Designing a minibinder against a Solirubrobacterales nucleotidyltransferase domain

The binder covers a largely helical surface of a nucleotidyltransferase domain-containing protein from a Solirubrobacterales bacterium. Hydrophobic, polar and charged side chains share this surface, which extends onto neighbouring loops. All structures and binding effects described here come from computation, not from experiment.

Target sequence: MPPEEKYAALHELAERGREIERRRGPDPYPSPTGPPPNLTELRRRRDEIAQVAARHRVGTVWIFGSVARGDARPDTDLDVLVDLGERGTLFDQAALQGSLEDLLGCPVPVISTGGLRQARAETRERIEREAVRL

Starting binder, a 91-residue minibinder: SDEREAQLRTEQGEAFDAEPPDIERLKSLIRQNAEPRHRFYQPLAAVKHLRQLGKLEFAAQMSAFLDELPATDPDVARVRRQHEANERRRQ

Predicted structure:
Amino acid sequence: MPPEEKYAALHELAERGREIERRRGPDPYPSPTGPPPNLTELRRRRDEIAQVAARHRVGTVWIFGSVARGDARPDTDLDVLVDLGERGTLFDQAALQGSLEDLLGCPVPVISTGGLRQARAETRERIEREAVRL
Amino acid sequence: SDEREAQLRTEQGEAFDAEPPDIERLKSLIRQNAEPRHRFYQPLAAVKHLRQLGKLEFAAQMSAFLDELPATDPDVARVRRQHEANERRRQ
């Protein structure tokens, strides 16, 4: 490669590198800004997700929202509903959100069935209709 | 271990449910989480729930704790920046 082409190539790589850094979010990995898995992928990983949930004293996990409907966009959240049972606390719920984000690489807001019962009736009914048990 | 982590979350719940809430014990227990996302999301959730319960003095104490964590916990600082960036994108 001639010297002037080598300098041009190095400059192009440097510009590409700066562009990648400008687009990178605050934490490049794990990347909780990644696309959510679709429902088929979530079912394939069901045992892995159940094991994480069990560590947080959660037995039942449902998916709702755009992933459950099948119309999720790459920049959307994975919406998760859980039953904390009698022993689970808000601290189990908060920790589970973090653990699922680490596992799946996308934002995973978690609500509980207890929290859903306090939601507005229209919202609760919509979520209950679309929720898919994993 | 999974048992120790589950016991930690039981004790966090007990400190939170105490009358009055045992905020200093809760802070200590949150710091014991090995995972940085737990150390961030747990106090965030505590602030929200204390506000919902009308326990505003305790919510302010937890909010101050959450705001100060990044200065001594660089992994939490990273998680917080990521969380805030995600929130801005949703808005």
């Amino acid at each position: 490669m001639p010297p002037e082409e080598k300098y041009a190539a190095l400059h192009e790589l440097a510009e590409r590198g700066r562009e990648i850094e400008r687009r990178r979010g605050p934490d490049p990995y794990p990347s909780p800004t990644g696309p959510p898995p679709n429902l088929t992928e979530l079912r394939r990983r069901r045992d892995e997700i159940a094991q994480v949930a069990a560590r947080h004293r959660v037995g039942t996990v449902w998916i709702f929202g755009s992933v459950a409907r099948g119309d999720a966009r790459p920049d959307t959240d994975l919406d998760v509903l859980v039953d904390l049972g009698e022993r689970g606390t808000l601290f189990d719920q908060a920790a589970l959100q973090g653990s699922l984000e680490d596992l799946l690489g996308c934002p995973v807001p978690v609500i509980s069935t207890g929290g859903l019962r306090q939601a507005r009736a229209e919202t609760r009914e919509r979520i209950e209709r679309e929720a898919v048990r994993l | 271990s999974d048992e120790r982590e589950a016991q930690l979350r039981t004790e966090q719940g007990e400190a939170f449910d105490a009358e009055p809430p045992d905020i200093e014990r809760l802070k200590s227990l949150i710091r014991q989480n090995a995972e940085p996302r737990h150390r961030f999301y747990q106090p965030l959730a505590a602030v929200k729930h204390l506000r919902q319960l009308g326990k505003l003095e305790f919510a302010a104490q937890m909010s101050a704790f959450l705001d100060e964590l990044p200065a001594t916990d660089p992994d939490v600082a990273r998680v917080r920046r990521q969380h805030e960036a995600n929130e801005r994108r949703r808005q």

Each round makes substitutions in the running best, initially the starting binder, and is judged against it.

Q: What happens when binder Arg9, in helix 1, changes to Gln?

A: The substitution is predicted to boost binding. Arg9 forms a salt bridge with target Asp92 and hydrogen-bonds to the Arg55 backbone, but lies near the target's like-charged Arg57. Neutral Gln instead hydrogen-bonds to target His56 and still touches Asp92, while binder Glu5 gains a salt bridge with Arg55. Relief from repulsion may outweigh the lost bonds. Gln9 is carried forward.

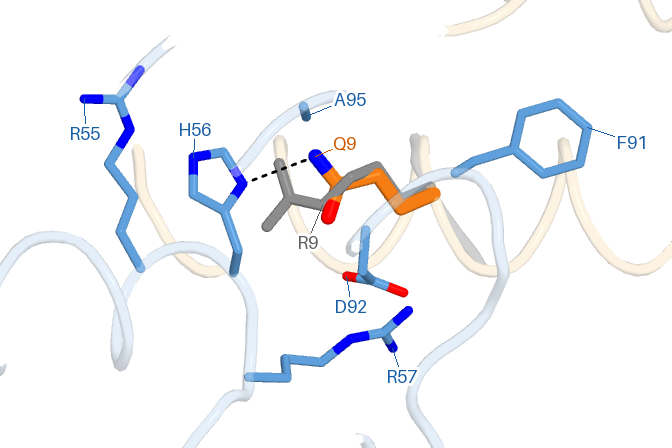
Binder Arg9 to Gln near target Arg55, His56, Arg57 and Asp92, with the old side chain gray, the new one orange and target residues blue. These views use one predicted model apiece and draw its polar contacts as dashes; the text counts only contacts that most of the models share.

Q: How does the binder fare with Asp2 to Glu in helix 1, Pro70 to Ala in helix 4 and Arg78 to Ala in helix 5?

A: Together they boost predicted binding. Position 2 stays against target Arg55, and position 70 has no lasting target contact either way. Ala78 still touches target Asp27, but the salt bridge to it now comes from binder Arg81. Binder Arg37 also regains a salt bridge with target Glu101 that the previous round removed. No single substitution can be credited, and all three enter the running best.

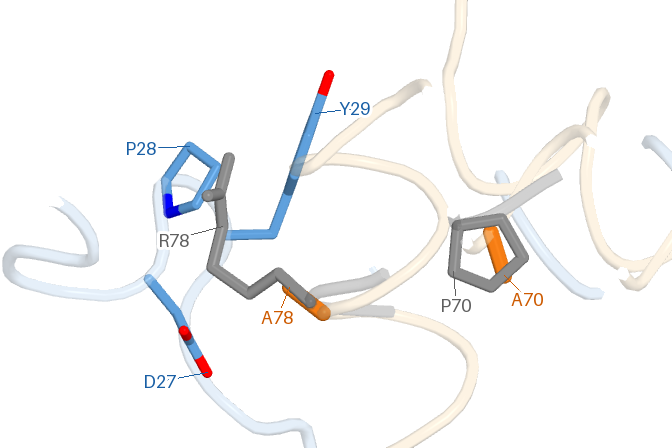
Binder Arg78 to Ala and Pro70 to Ala, with target Asp27, Pro28 and Tyr29.

Q: What does Gln82 to Lys do in binder helix 5?

A: It is predicted to diminish binding sharply. Gln82 rests against Ser31 and Pro32 in a target loop, whereas Lys lies against Pro30 and Ser31, and binder Arg81 loses its salt bridge with target Asp27. An added charge may sit poorly beside this proline-rich stretch. The running best keeps Gln82.

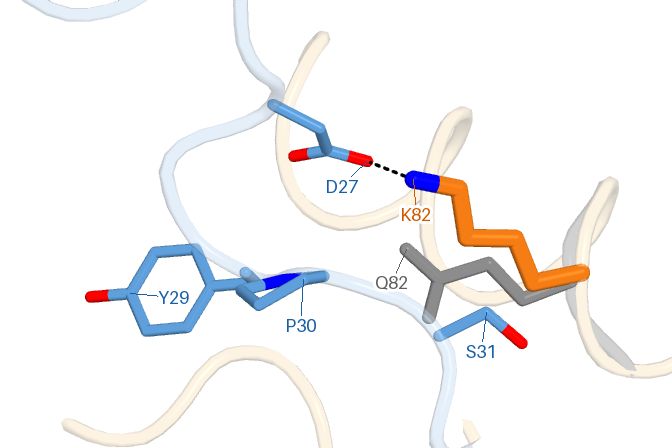
Binder Gln82 to Lys beside target Pro30 and Ser31, with the old binder laid onto the new pose.

Q: Next, binder His38 in helix 3 changes to Asp. What is the result?

A: Predicted binding is greatly diminished. His38 lies against target Ala95 and hydrogen-bonds to its backbone and to Ser99. The Asp variant cannot be placed reliably on the target, so its contacts are unknown. A short, negative side chain probably cannot reproduce those bonds on a helix that is already acidic. His38 stays.

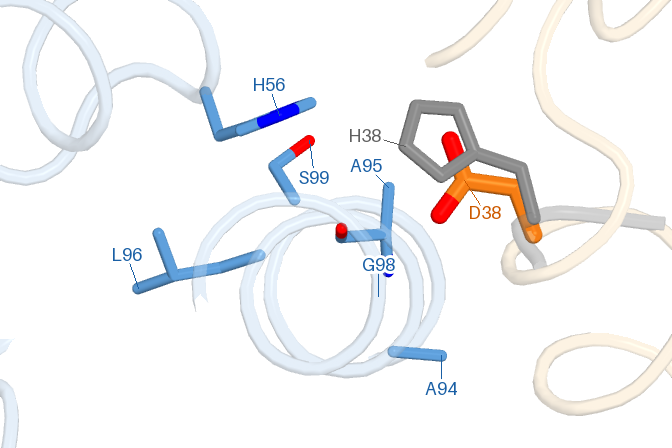
Binder His38 to Asp near target Ala95 and Ser99, with the variant laid onto the earlier pose.

Q: What follows from Phe16 to Leu in binder helix 1?

A: This substitution is expected to diminish binding severely. Phe16 nestles against target Leu90 and Phe91, and with Leu the arrangement of the complex becomes uncertain. Leu is also hydrophobic, so the size and flat face of the aromatic ring seem to matter. Phe16 is retained.

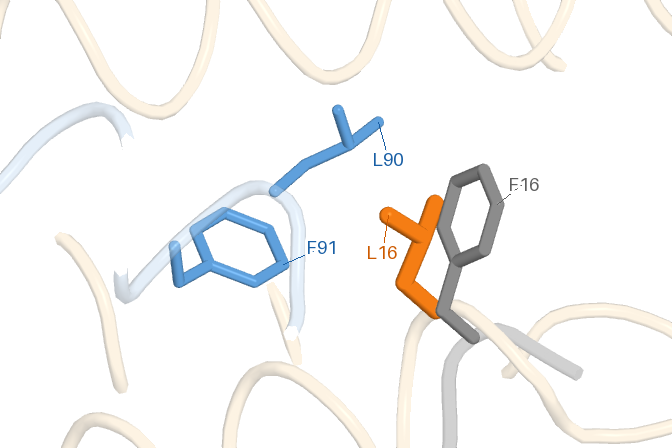
Binder Phe16 to Leu beside target Leu90 and Phe91.

Q: How does Ala46 to Arg, in binder helix 3, turn out?

A: The prediction is for heavily diminished binding. Ala46 sits directly against target Phe91, and the Arg variant has no trustworthy placement. A long, charged side chain likely crowds the space that the target's ring occupies. The running best keeps Ala46.

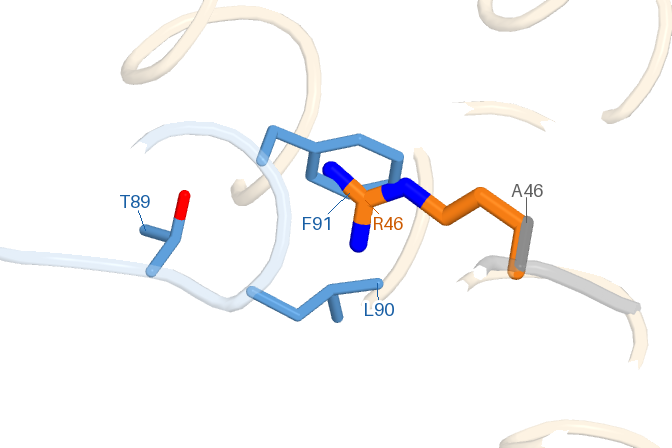
Binder Ala46 to Arg near target Leu90 and Phe91, with the variant laid onto the earlier pose.

Q: What is the combined effect of binder Tyr41 to Leu and Ala45 to Thr in helix 3, with Asn86 to Arg in helix 5?

A: The set is predicted to diminish binding by a wide margin. Tyr41 runs along target Ala94, Gln97, Gly98 and Glu101, hydrogen-bonding to Glu101, while Leu reaches only Ala94 and Gln97. Thr45 meets target Leu90 more fully than Ala does, and position 86 stays against target Pro107. Losing the tyrosine's reach is a plausible cause, but this round cannot separate the three. None is kept.

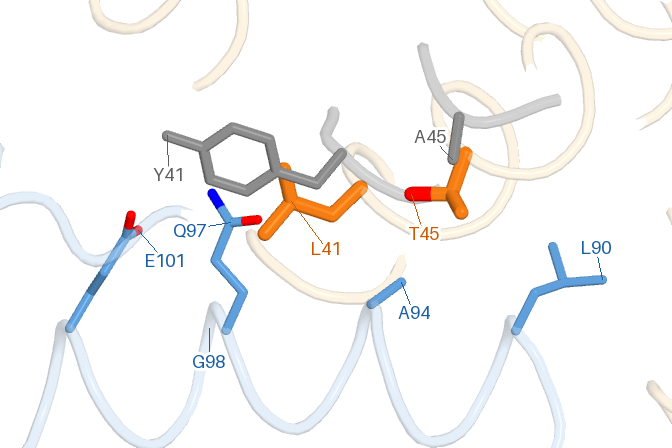
Binder Tyr41 to Leu and Ala45 to Thr along target Leu90, Ala94, Gln97, Gly98 and Glu101.

Q: In binder helix 2, what comes of Leu26 to Ser?

A: Ser is predicted to diminish binding. Leu26 leans on target Phe91, which the small, polar Ser only grazes. Binder Glu2 also loses contact with target Arg55, and Gln9 its hydrogen bond to target His56. Less hydrophobic cover for Phe91 probably accounts for the decline. Leu26 remains.

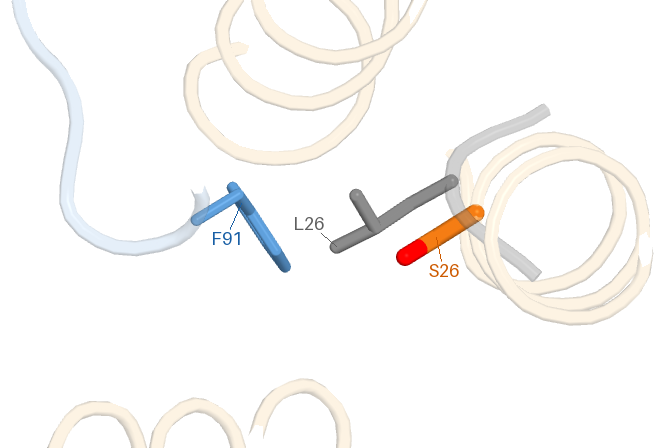
Binder Leu26 to Ser beside target Phe91.

Q: Binder Glu35, in the loop before helix 3, changes to Asn. What is the effect?

A: The change is expected to boost binding. Glu35 places a negative charge near target Asp102. Neutral Asn hydrogen-bonds to that same residue and lies against target Tyr29, and binder Arg37 gains a hydrogen bond to the Tyr29 backbone. Turning repulsion into a hydrogen bond seems to outweigh losing the salt bridge between binder Arg81 and target Asp27. Asn35 joins the running best.

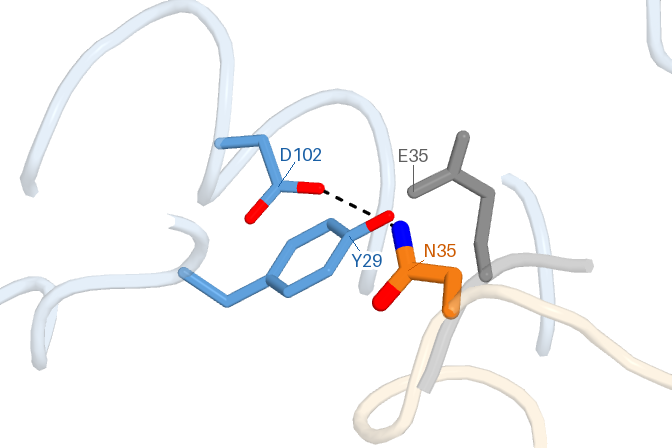
Binder Glu35 to Asn with target Tyr29 and Asp102.

Q: What happens with Gln82 to Ile in binder helix 5?

A: Modelled binding is strongly diminished. In the running best, Gln82 now only brushes target Ser31, Pro32 and Thr33, yet the Ile variant has no dependable position on the target. Such light contacts do not explain the loss. Since Ile is uncharged, charge alone cannot account for both this result and that of Lys. Gln82 stays.

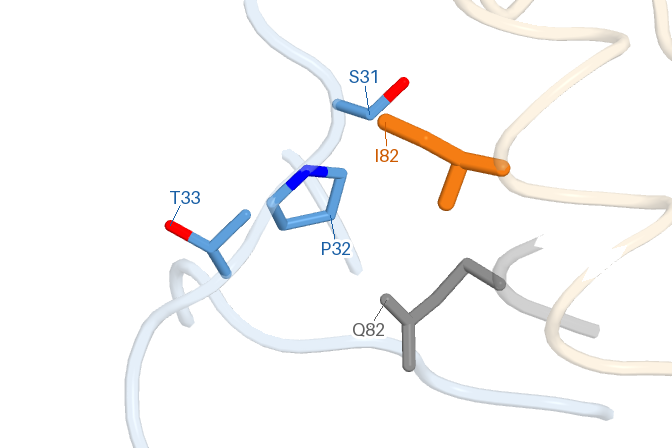
Binder Gln82 to Ile near target Ser31, Pro32 and Thr33.

Q: How does the binder respond to Thr10 to Val in helix 1?

A: Predicted binding is essentially unchanged. Thr10 hydrogen-bonds to target Arg57, whereas Val, similar in shape but lacking the hydroxyl, hardly meets it. Binder Tyr41 gains a hydrogen bond to target Gln97. The bond to Arg57 may be worth little, or its loss may be offset. The running best keeps Thr10.

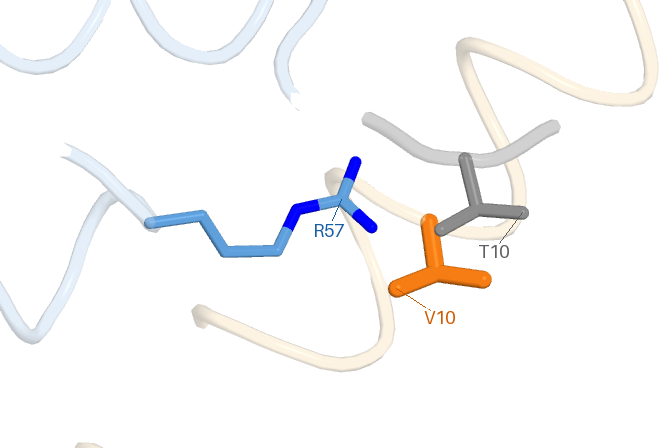
Binder Thr10 to Val beside target Arg57.

Q: What results from binder Ala34 to Lys and Asn35 to Gln in the loop, together with Arg90 to Leu in helix 5?

A: A large drop is predicted, with the three together diminishing binding. Beforehand, Ala34 skims target Tyr29, Asn35 hydrogen-bonds to target Asp102, and Arg90 forms a salt bridge with target Asp77. Leu cannot make that bridge, and the longer Gln may misplace its amide. The variant's placement is too uncertain to show new contacts, and no substitution can be singled out. All are discarded.

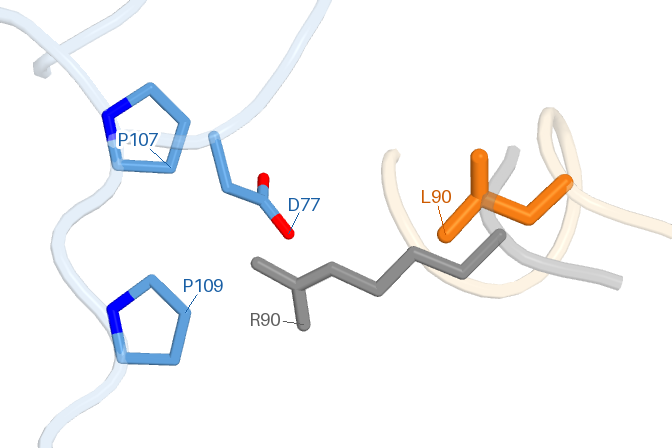
Binder Arg90 to Leu near target Asp77, Pro107 and Pro109, with the variant laid onto the earlier pose.

Q: What does Asn35 to Ile do in the binder's loop?

A: It diminishes predicted binding drastically. No reliable arrangement of the complex emerges, but the Ile side chain cannot replace the hydrogen bond from Asn to target Asp102. Considered alongside Glu, this suggests that the site wants a neutral hydrogen-bond donor, and that removing the charge is not enough. Asn35 is retained.

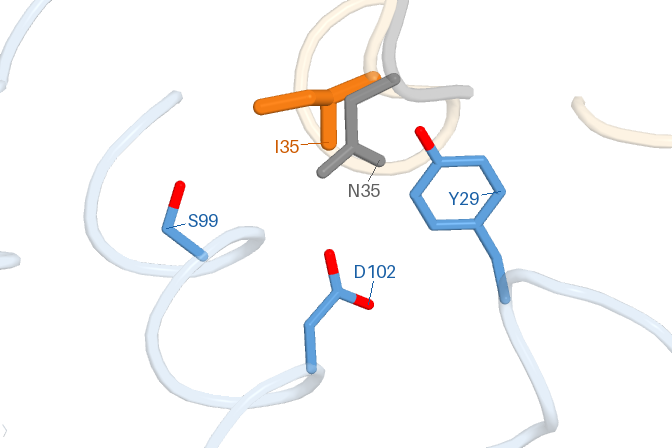
Binder Asn35 to Ile near target Tyr29 and Asp102, with the variant laid onto the earlier pose.

Q: How does Gln12 to Trp, in binder helix 1, compare with the running best?

A: Trp is predicted to diminish binding substantially. Gln12 flanks target Phe91, and the Trp variant cannot be positioned with any certainty. Although aromatic rings often pair well, the bulky indole may lack room among the binder side chains already surrounding Phe91. Gln12 stays.

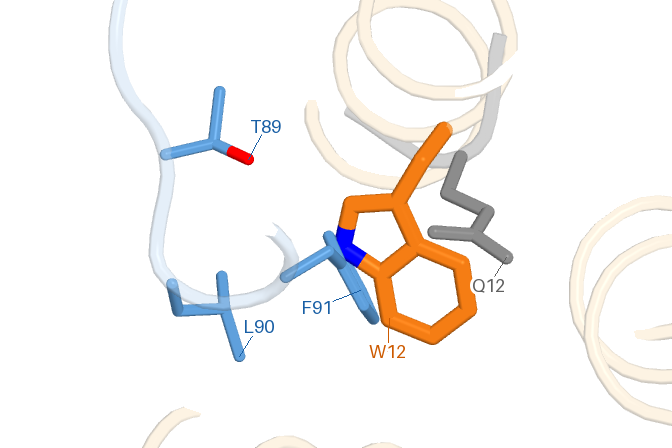
Binder Gln12 to Trp near target Leu90 and Phe91, with the variant laid onto the earlier pose.

Q: What is the outcome of Tyr41 to Asn in binder helix 3?

A: Binding is greatly diminished in the prediction. Asn makes only glancing contact with target Ala94, Gln97 and Glu101, losing the tyrosine's broad coverage and its hydrogen bond to Glu101. Binder Glu2 also takes over the salt bridge to target Arg55 from Glu5. As with Leu, the shorter side chain appears unable to span this stretch of helix. Tyr41 remains.

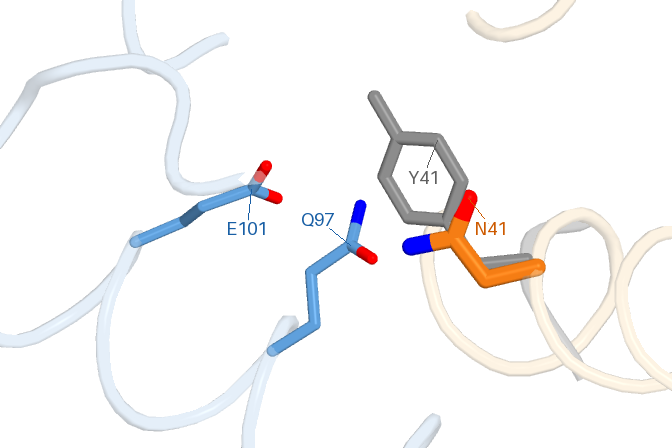
Binder Tyr41 to Asn near target Gln97 and Glu101, with the old binder laid onto the new pose.

Q: What follows from Gln42 to Asn in binder helix 3?

A: This substitution is expected to diminish binding steeply. Gln42 hydrogen-bonds to the backbone of target Phe91 and lies against Phe91 and Ala94, while Asn keeps only the side-on contact with Phe91. The binder shifts, and its Glu5 and Gln9 lose their bonds to target Arg55 and His56. One methylene shorter, the amide apparently falls short of the backbone. Gln42 is kept.

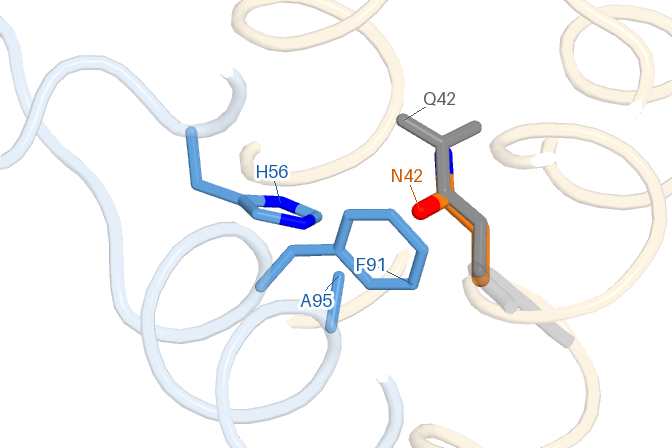
Binder Gln42 to Asn near target His56, Phe91 and Ala95, with the old binder laid onto the new pose.

The overall best design carries Asp2 to Glu, Arg9 to Gln, Glu35 to Asn, Pro70 to Ala and Arg78 to Ala. Together these are predicted to boost binding greatly over the starting binder, and the interface is modelled with confidence.

Final binder sequence: SEEREAQLQTEQGEAFDAEPPDIERLKSLIRQNANPRHRFYQPLAAVKHLRQLGKLEFAAQMSAFLDELAATDPDVAAVRRQHEANERRRQ

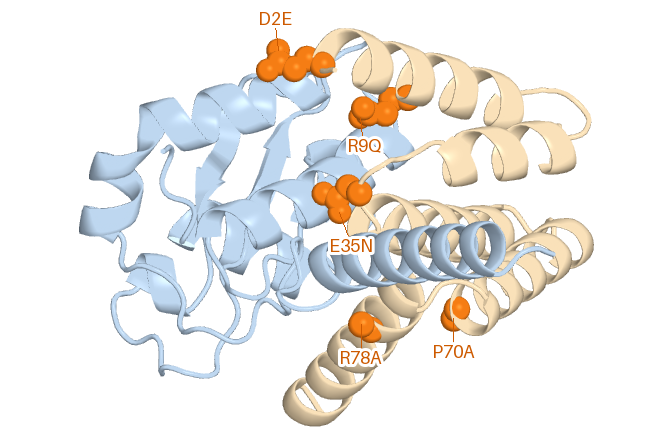
The final complex, with the target pale blue, the binder pale orange and side chains that differ from the start as orange spheres.

The predictions favor a close-fitting enclosure for target Phe91: an aromatic ring at binder position 16, a sizeable hydrophobic side chain at 26, a small one at 46, Gln at 12, and the full length of Gln at 42 to reach the target's backbone. Further along that target helix, they favor binder His38 for hydrogen bonding to Ala95 and Ser99, and Tyr41 for spanning Ala94 to Glu101.

Near the target's charges, they favor neutral amides, with binder Gln9 bonding to His56 near Arg57, and Asn35 bonding to Asp102. Binder Glu5, Arg37 and Arg90 supply salt bridges, though none is tested alone. Position 10 tolerates Thr or Val, while position 82 prefers Gln to Lys or Ile for unclear reasons. The predictions argue against facing a target charge with a like charge, adding bulk at 12 or 46, and shortening the side chains that line the target helix.